Target, an SLH domain-containing protein from Eubacteriales: MTRGMVVTVIARLAGENTDGGANWYDKGCAWAVANGVSDGTDPNGSITREQLAAMLYRYCGSPAASGGLSTYADAASVSAFASDAMQWCVNNGIINGMDGLLNPQGQATRAQVSAMFARYIRMAAAK

Starting binder: DDDFDVDAWDDLSDEELFRVAKRIRRRARRNNRLLMRIFEMVFSILQFKDEDNDFGVSEADFDD

Here is the predicted structure of the unmutated complex.
């Protein structure tokens, strides 16, 4: 999936109408910039798992996060910009790892994005 | 309610995810707003055509 697709899905989860614009991603990207979710760049670029976590984390208001990454063998691969987001996702069960790995630099598939957002939707409904 | 194991989704193909979305939609019709919200999210993800395949779903693909 691309960065433009992901911000469009998050905007729709927030109740925004993303139809229209010169490009299909324009409204989703503009919404993401206005809400601090993304910088609106590289809309056709493939999204990584850590970029996905960062967008969802920012959408939720960048809540406090506390550790939990050290149990994953690839924790050092998490970029500095995504450290708090990945911690938050692990703390809340939004990311559960794959074979003991976070795989933060891996490109997210549609199914992986769907799983993360489904976990988020269930968590949000429980509050 | 354990109808869907989201932890198994990480390894699904796009076509397998489409089949999961069909089951979610059918169960969500039974007045389950949580499942309907999950379905709408998955449907939104599946609607995007990407450059690697011609896979793109529409509302017509869910008419059964």
């Amino acid at each position: 999936m691309t960065r433009g697709m992901v911000v469009t899905v998050i905007a729709r989860l927030a109740g925004e109408n993303t139809d229209g614009g010169a490009n299909w991603y324009d409204k989703g990207c503009a919404w993401a910039v206005a809400n601090g979710v993304s910088d609106g760049t590289d809309p056709n670029g493939s999204i990584t798992r850590e970029q996905l976590a960062a967008m969802l984390y920012r959408y939720c208001g960048s809540p406090a996060a506390s550790g939990g990454l050290s149990t994953y063998a690839d924790a050092a691969s998490v970029s500095a910009f995504a450290s708090d987001a990945m911690q938050w996702c692990v703390n809340n069960g939004i990311i559960n790892g794959m074979d003991g790995l976070l795989n933060p630099q891996g490109q997210a598939t549609r199914a992986q994005v769907s799983a993360m957002f489904a976990r988020y939707i269930r968590m949000a409904a429980a509050k | 309610d354990d109808d869907f194991d989201v932890d198994a989704w990480d390894d699904l193909s796009d076509e397998e995810l489409f089949r999961v979305a069909k089951r979610i939609r059918r169960r969500a019709r039974r007045n389950n707003r949580l499942l309907m919200r999950i379905f709408e999210m998955v449907f939104s993800i599946l609607q995007f055509k990407d450059e690697d395949n011609d896979f793109g779903v529409s509302e017509a693909d869910f008419d059964d």

All structures and outcomes described here were predicted by computation, and none was measured experimentally.

## Mutant 1

The binder mutations L17R/F48G/D50E were predicted to weaken binding greatly. In the starting binder, Leu17 lay against target Arg110, Ala111 and Ser114, Phe48 against target Met5, Thr8 and Trp24, and Asp50 formed a salt bridge with Arg110. The mutant could not be placed reliably. Removing the aromatic ring and bringing a positive charge near Arg110 were both plausible causes.

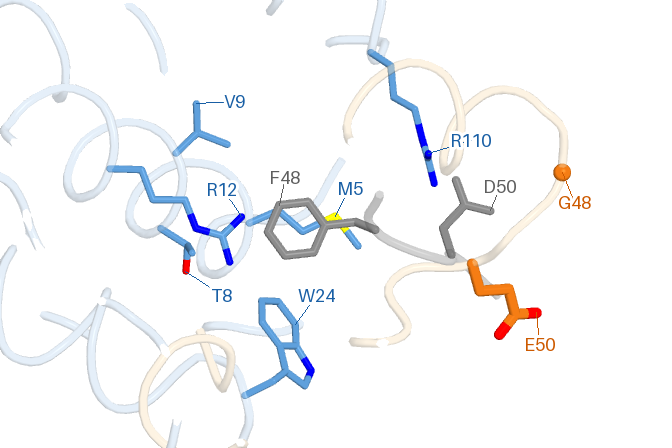
F48G/D50E overlaid on the earlier pose near target Met5, Trp24 and Arg110, with old side chains gray, new ones orange and target residues blue. Dashes in these pictures mark polar contacts in a single prediction; the description keeps to bonds found in a majority of the models.

## Mutant 2

R27A/N53D ranked better than the starting design and became the incumbent. Neither binder position, 27 in helix 2 or 53 in a loop, touched the target consistently before or after, and binder Asp10 lost its contact with target Gln112. The contacts did not explain the gain.

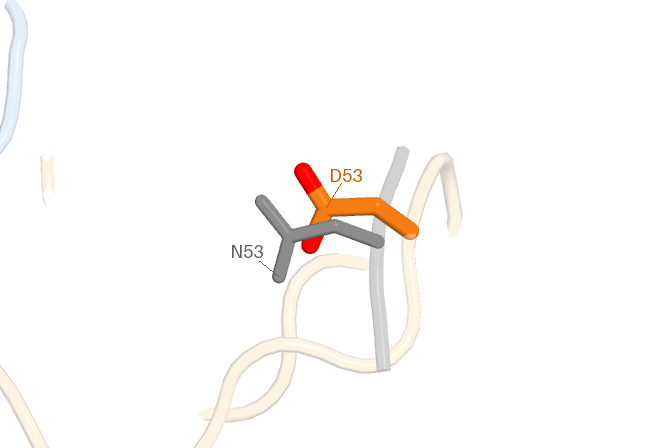
N53D, with no target residue near enough to be drawn.

## Mutant 3

Predicted binding was far weaker for L17Q/I38Y than for the incumbent. Binder Leu17 in helix 2 had rested on target Arg110, Ala111 and Ser114, and binder Ile38 in helix 3 on target Ile121. No reliable complex emerged, possibly because polar glutamine or bulky tyrosine suited these aliphatic positions poorly.

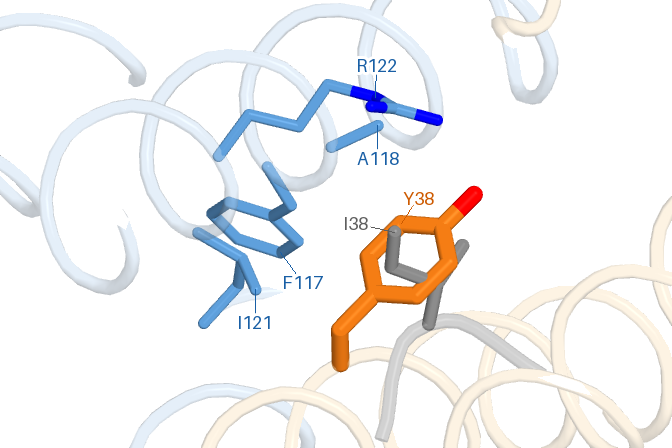
I38Y beside target Phe117, Ala118, Ile121 and Arg122.

## Mutant 4

L17Y/S44F/I45V ranked far worse. Binder Tyr17 kept the leucine's partners and added a hydrogen bond to target Ser114. In helix 3, Phe44 traded the serine's hydrogen bond to target Arg12 for packing against Thr8, Val9 and Arg12, while the shorter Val45 reached only target Met1 and Arg110. The added aromatic bulk or the lost polar bond may have been costly, but no mutation was isolated.

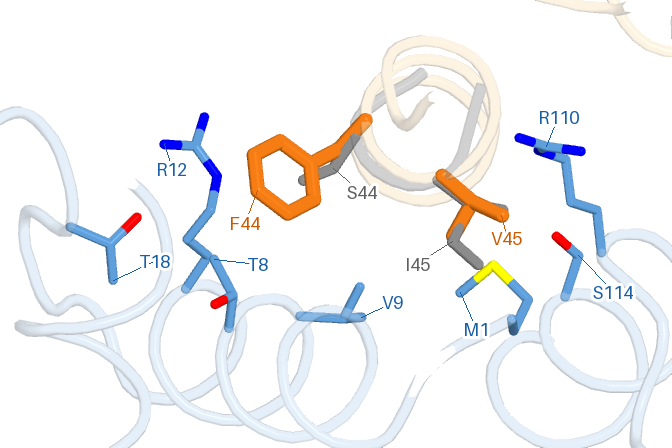
S44F/I45V among target Met1, Thr8, Val9, Arg12 and Arg110.

## Mutant 5

A27R/M36R/M41V left predicted binding about the same and was not retained. Binder positions 27 and 36 made no lasting target contact. Met41, in helix 3, had spanned target Leu13, Ser114, Phe117, Ala118 and Ile121, whereas valine reached only Phe117 and Ile121. Binder Ile38 newly met Ala118, perhaps compensating.

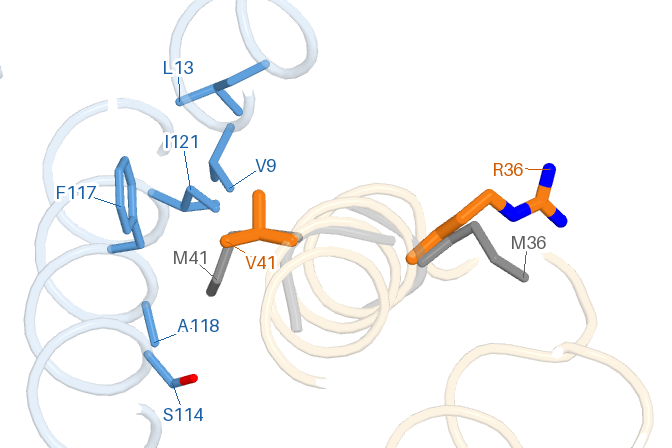
M36R/M41V, with target Leu13, Phe117, Ala118 and Ile121.

## Mutant 6

F4L/F18L/M41L was predicted to bind worse. Binder loop residue 4 kept its backbone hydrogen bond to target Arg122, and residue 18 in helix 2 stayed off the interface. Leu41 lost only target Ser114, which valine had also lost without evident penalty. A smaller residue 18 might have loosened the binder's own fold, but the contacts left the cause unclear.

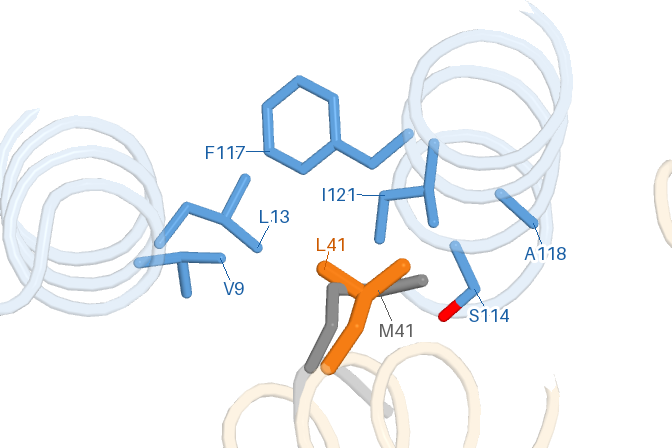
M41L facing target Leu13, Ser114, Phe117 and Ile121.

## Mutant 7

A21G/M41I ranked about level with the incumbent, which was kept. Binder residue 21 in helix 2 had no persistent target partner. Ile41 gave up target Ser114 and Ala118 but gained Val9, and binder Ile38 picked up Ala118. This largely nonpolar patch seemed to accept a branched side chain in place of methionine.

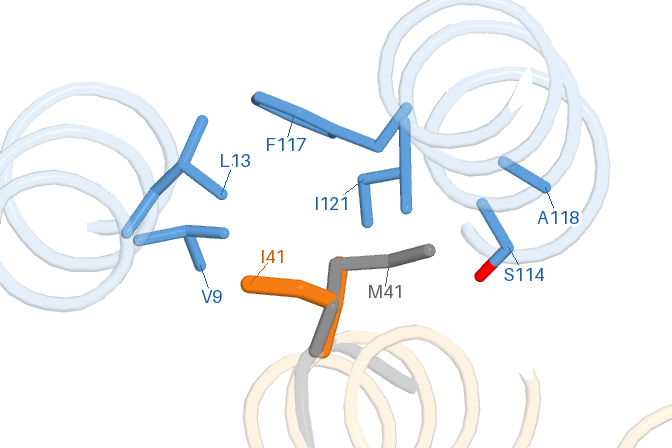
M41I with target Val9, Leu13, Phe117 and Ile121.

## Mutant 8

With I38E/L46K/F55Y, predicted binding was much weaker. Binder Ile38 had covered target Ile121, while binder Leu46 and Phe55 had only grazed target Arg110. The mutant had no dependable binding mode. A carboxylate against a hydrophobic surface, or a lysine near an arginine, could each have contributed.

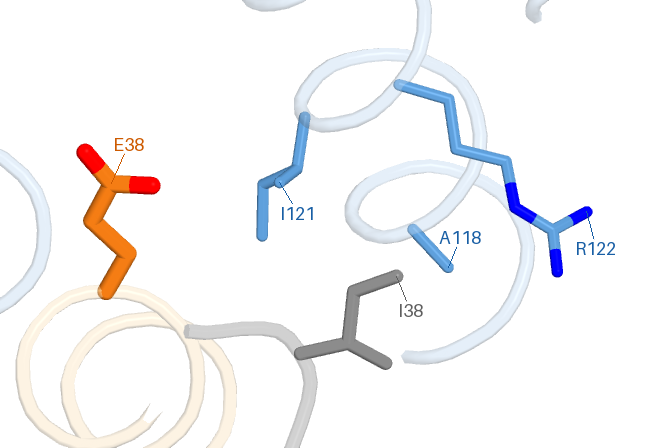
I38E superimposed on the earlier pose, near target Ala118, Ile121 and Arg122.

## Mutant 9

F4L/F55Y made little difference to the ranking and was set aside. Binder residue 4 still bonded to target Arg122 through its backbone, which requires no particular side chain. Tyr55 brushed target Arg110 as phenylalanine had, and binder Asp50 gained a salt bridge there. This tolerance suggested that the other mutations accounted for the losses in mutants 6 and 8.

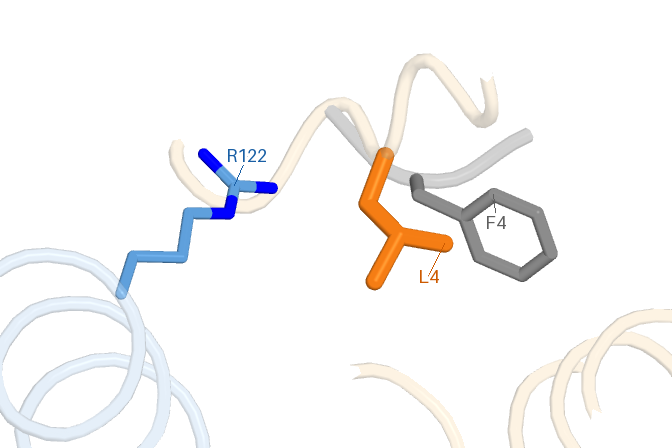
F4L next to target Arg122.

## Mutant 10

V6A/D7E/F48R was predicted to bind far worse. In binder helix 1, Val6 had contacted target Ala115, Ala118, Arg119 and Arg122, and Asp7 had made a hydrogen bond to target Asn96 and a salt bridge with Arg119. As in mutant 1, replacing binder Phe48 coincided with an uncertain placement. Its ring probably mattered at target Met5 and Trp24, although it was never changed alone.

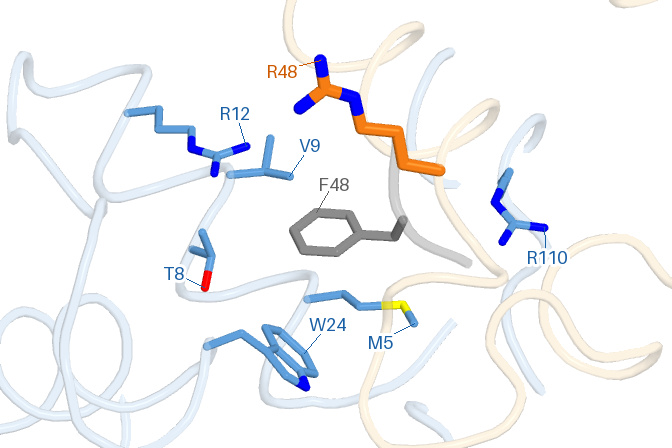
F48R laid over the earlier pose, with target Met5, Thr8, Arg12 and Trp24.

## Mutant 11

D14N/I45V/D54G was predicted to strengthen binding and became the incumbent. Binder Asn14 in helix 2 stayed against target Arg110 without the former salt bridge, and loop position 54 remained free. Val45 lost target Val113 and Ser114 but kept Met1, Val9 and Arg110, including the backbone hydrogen bond. Elsewhere, binder Gln47 and Phe48 newly engaged target Arg12, and binder Asp50 met target Met5, so a resettled loop may have helped. Because I45V was acceptable here, L17Y or S44F became the likelier liability in mutant 4.

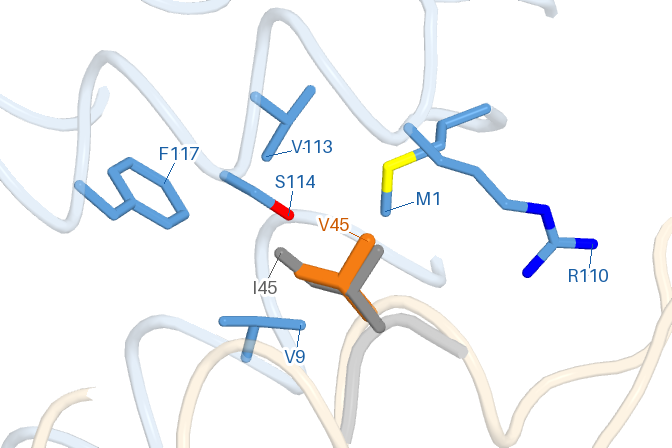
I45V among target Met1, Val9, Arg110, Val113 and Ser114.

## Mutant 12

V6I/F43K/Q47L ranked better and was carried forward. Binder Ile6 presented a larger nonpolar group to the same target residues, Ala115, Ala118 and Arg119. In helix 3, position 43 stayed clear of the target, and Leu47 gave up the glutamine's hydrogen bond to target Arg12. Binder Ile38 gained Ala118 and Leu46 a backbone bond to target Arg110, while Phe48 lost Arg12 and Phe55 its backbone bond to Arg110. Fuller packing around Ala118 was one possible explanation, though no single mutation could be credited.

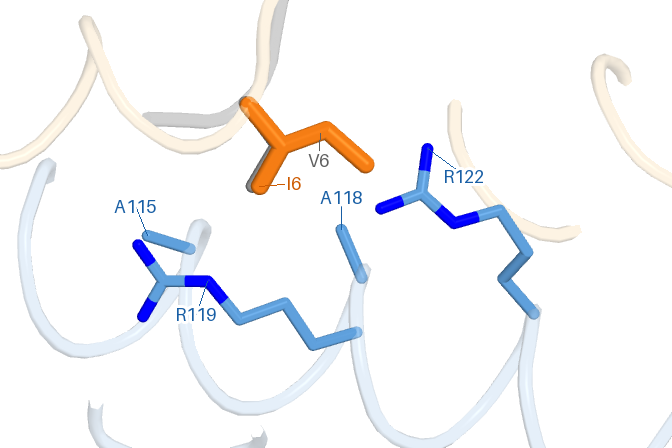
V6I against target Ala115, Ala118, Arg119 and Arg122.

## Mutant 13

W9T/L34F/M41F was predicted to weaken binding sharply. Binder Trp9 in helix 1 had covered target Ser114, Ala115 and Ala118, whereas threonine made only a backbone hydrogen bond to target Arg119. Residue 34 shifted from target Ile121 and Arg122 to Ala125, and Phe41 had the same partners as Ile41 earlier. Contacts of binder Asp7 and Asp10 also changed, suggesting that helix 1 had been displaced by loss of the broad indole or by the new rings.

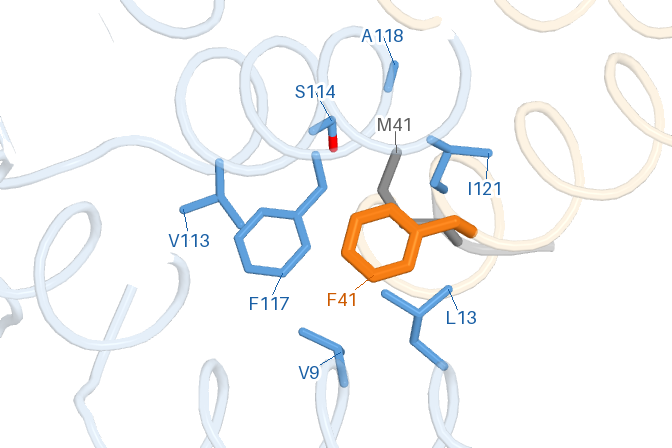
M41F amid target Val9, Leu13, Phe117 and Ile121.

## Mutant 14

Predicted binding was essentially unchanged by M41I/D52N/S58T, so the incumbent stood. Binder Ile41 again exchanged target Ser114 and Ala118 for Val9, with binder Val42 taking over Ser114. In the loop, residue 52 still skimmed target Ser46, and residue 58 had no regular partner.

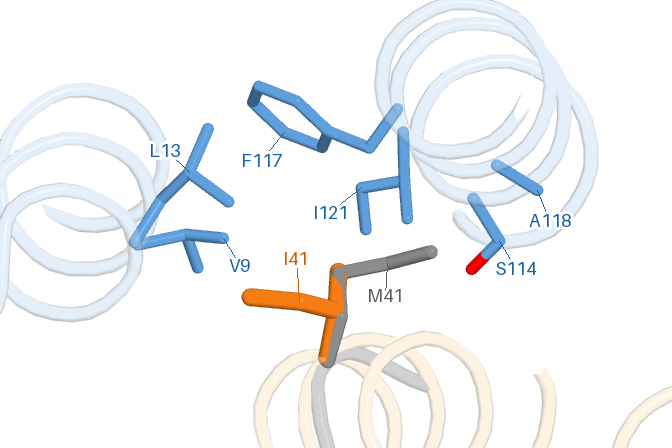
M41I near target Val9, Ser114, Phe117 and Ala118.

## Mutant 15

I38L/L46F/D50A ranked worse. Binder Leu38 preserved contact with target Ala118 and Ile121. Phe46 leaned on target Arg110 in place of a backbone hydrogen bond, and Ala50 touched target Trp24 but lost the aspartate's bond to the Met1 backbone and its contact with Met5. Binder Ile6, Asp10 and Asn14 also lost packing. The new nonpolar contacts apparently did not repay these losses.

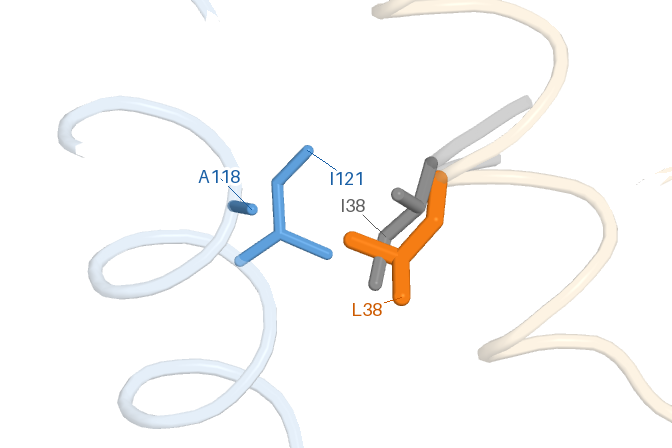
I38L beside target Ala118 and Ile121.

## Mutant 16

F4L/M41I/D52N was predicted to bind about as well as the incumbent and was not adopted. Binder Leu4 and Asn52 made only marginal contact with target Arg122 and Ser46, respectively. Ile41 and Val42 rearranged as in mutant 14, and binder Asp10 left target Gln112 at no apparent cost.

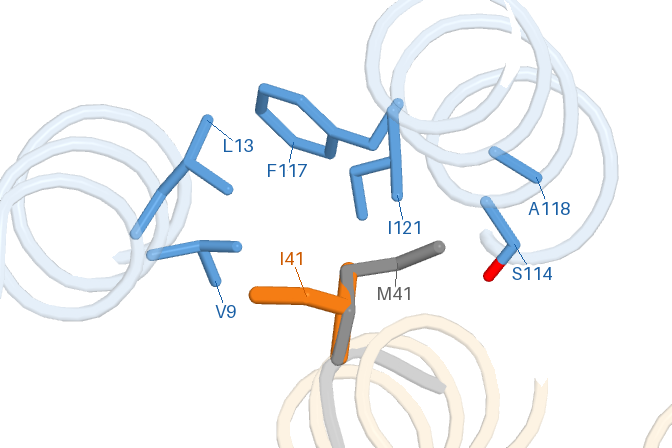
M41I alongside target Val9, Leu13, Ser114 and Ile121.

## Mutant 17

D11G/M41I/K43A ranked about the same, leaving the incumbent in place. Glycine removed a glancing contact between binder Asp11 in helix 1 and target Met98, and position 43 remained outside the interface. Binder Ile41 again met target Val9, Leu13, Phe117 and Ile121, which probably preserved the essential packing.

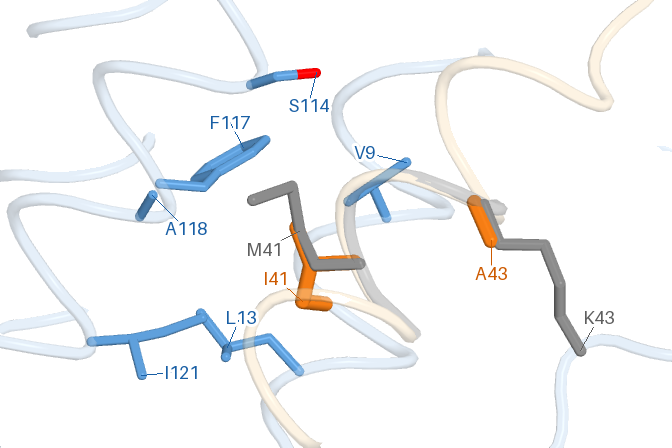
M41I/K43A, with target Val9, Leu13, Phe117 and Ile121.

## Final design and target preferences

Mutant 12 was the best design overall. It carried V6I/D14N/R27A/F43K/I45V/Q47L/N53D/D54G, ranked far better than the start, and had a confidently predicted interface.

Final binder: DDDFDIDAWDDLSNEELFRVAKRIRRAARRNNRLLMRIFEMVKSVLLFKDEDDGFGVSEADFDD

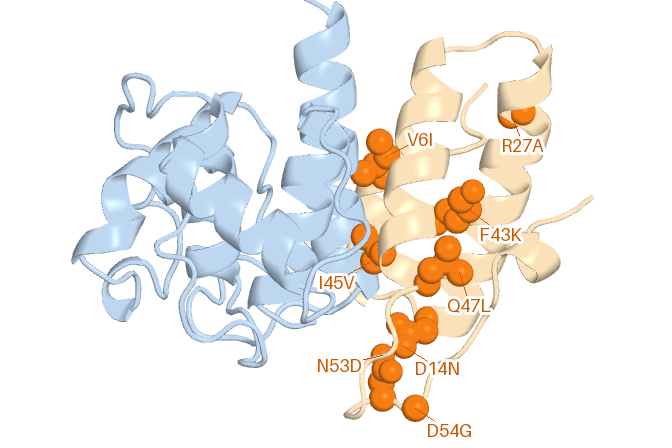
The final complex, with the target pale blue, the binder pale orange and side chains differing from the start as orange spheres.

The predictions favored aliphatic side chains along binder helix 3: Leu34 and Ile38 over target Ile121, Met41 over Leu13 and Phe117, and Val45 against Met1, Val9 and Arg110. Position 41 also tolerated isoleucine or valine, whereas mutants containing leucine or phenylalanine there ranked lower. The preferred designs further placed binder Ile6 and Trp9 over target Ala115 and Ala118, binder Leu17 at target Ala111, and the ring of binder Phe48 at target Met5 and Trp24.

Polar binder residues completed the favored interface. Asp7 and Asp10 paired with target Arg119, Asp53 paired with target Arg110, and Ser44 bonded to target Arg12. Binder Arg37 and Asp50 bonded to the target backbone, while the binder backbone at 45, 46 and 48 held Arg110.

The predictions disfavored combinations that removed the rings at binder positions 9 or 48, put charged, polar or aromatic residues at 17 or 38, or stripped the hydrogen-bonding groups from 44 or 50. Because every mutant carried several mutations, these positional preferences remained inferences.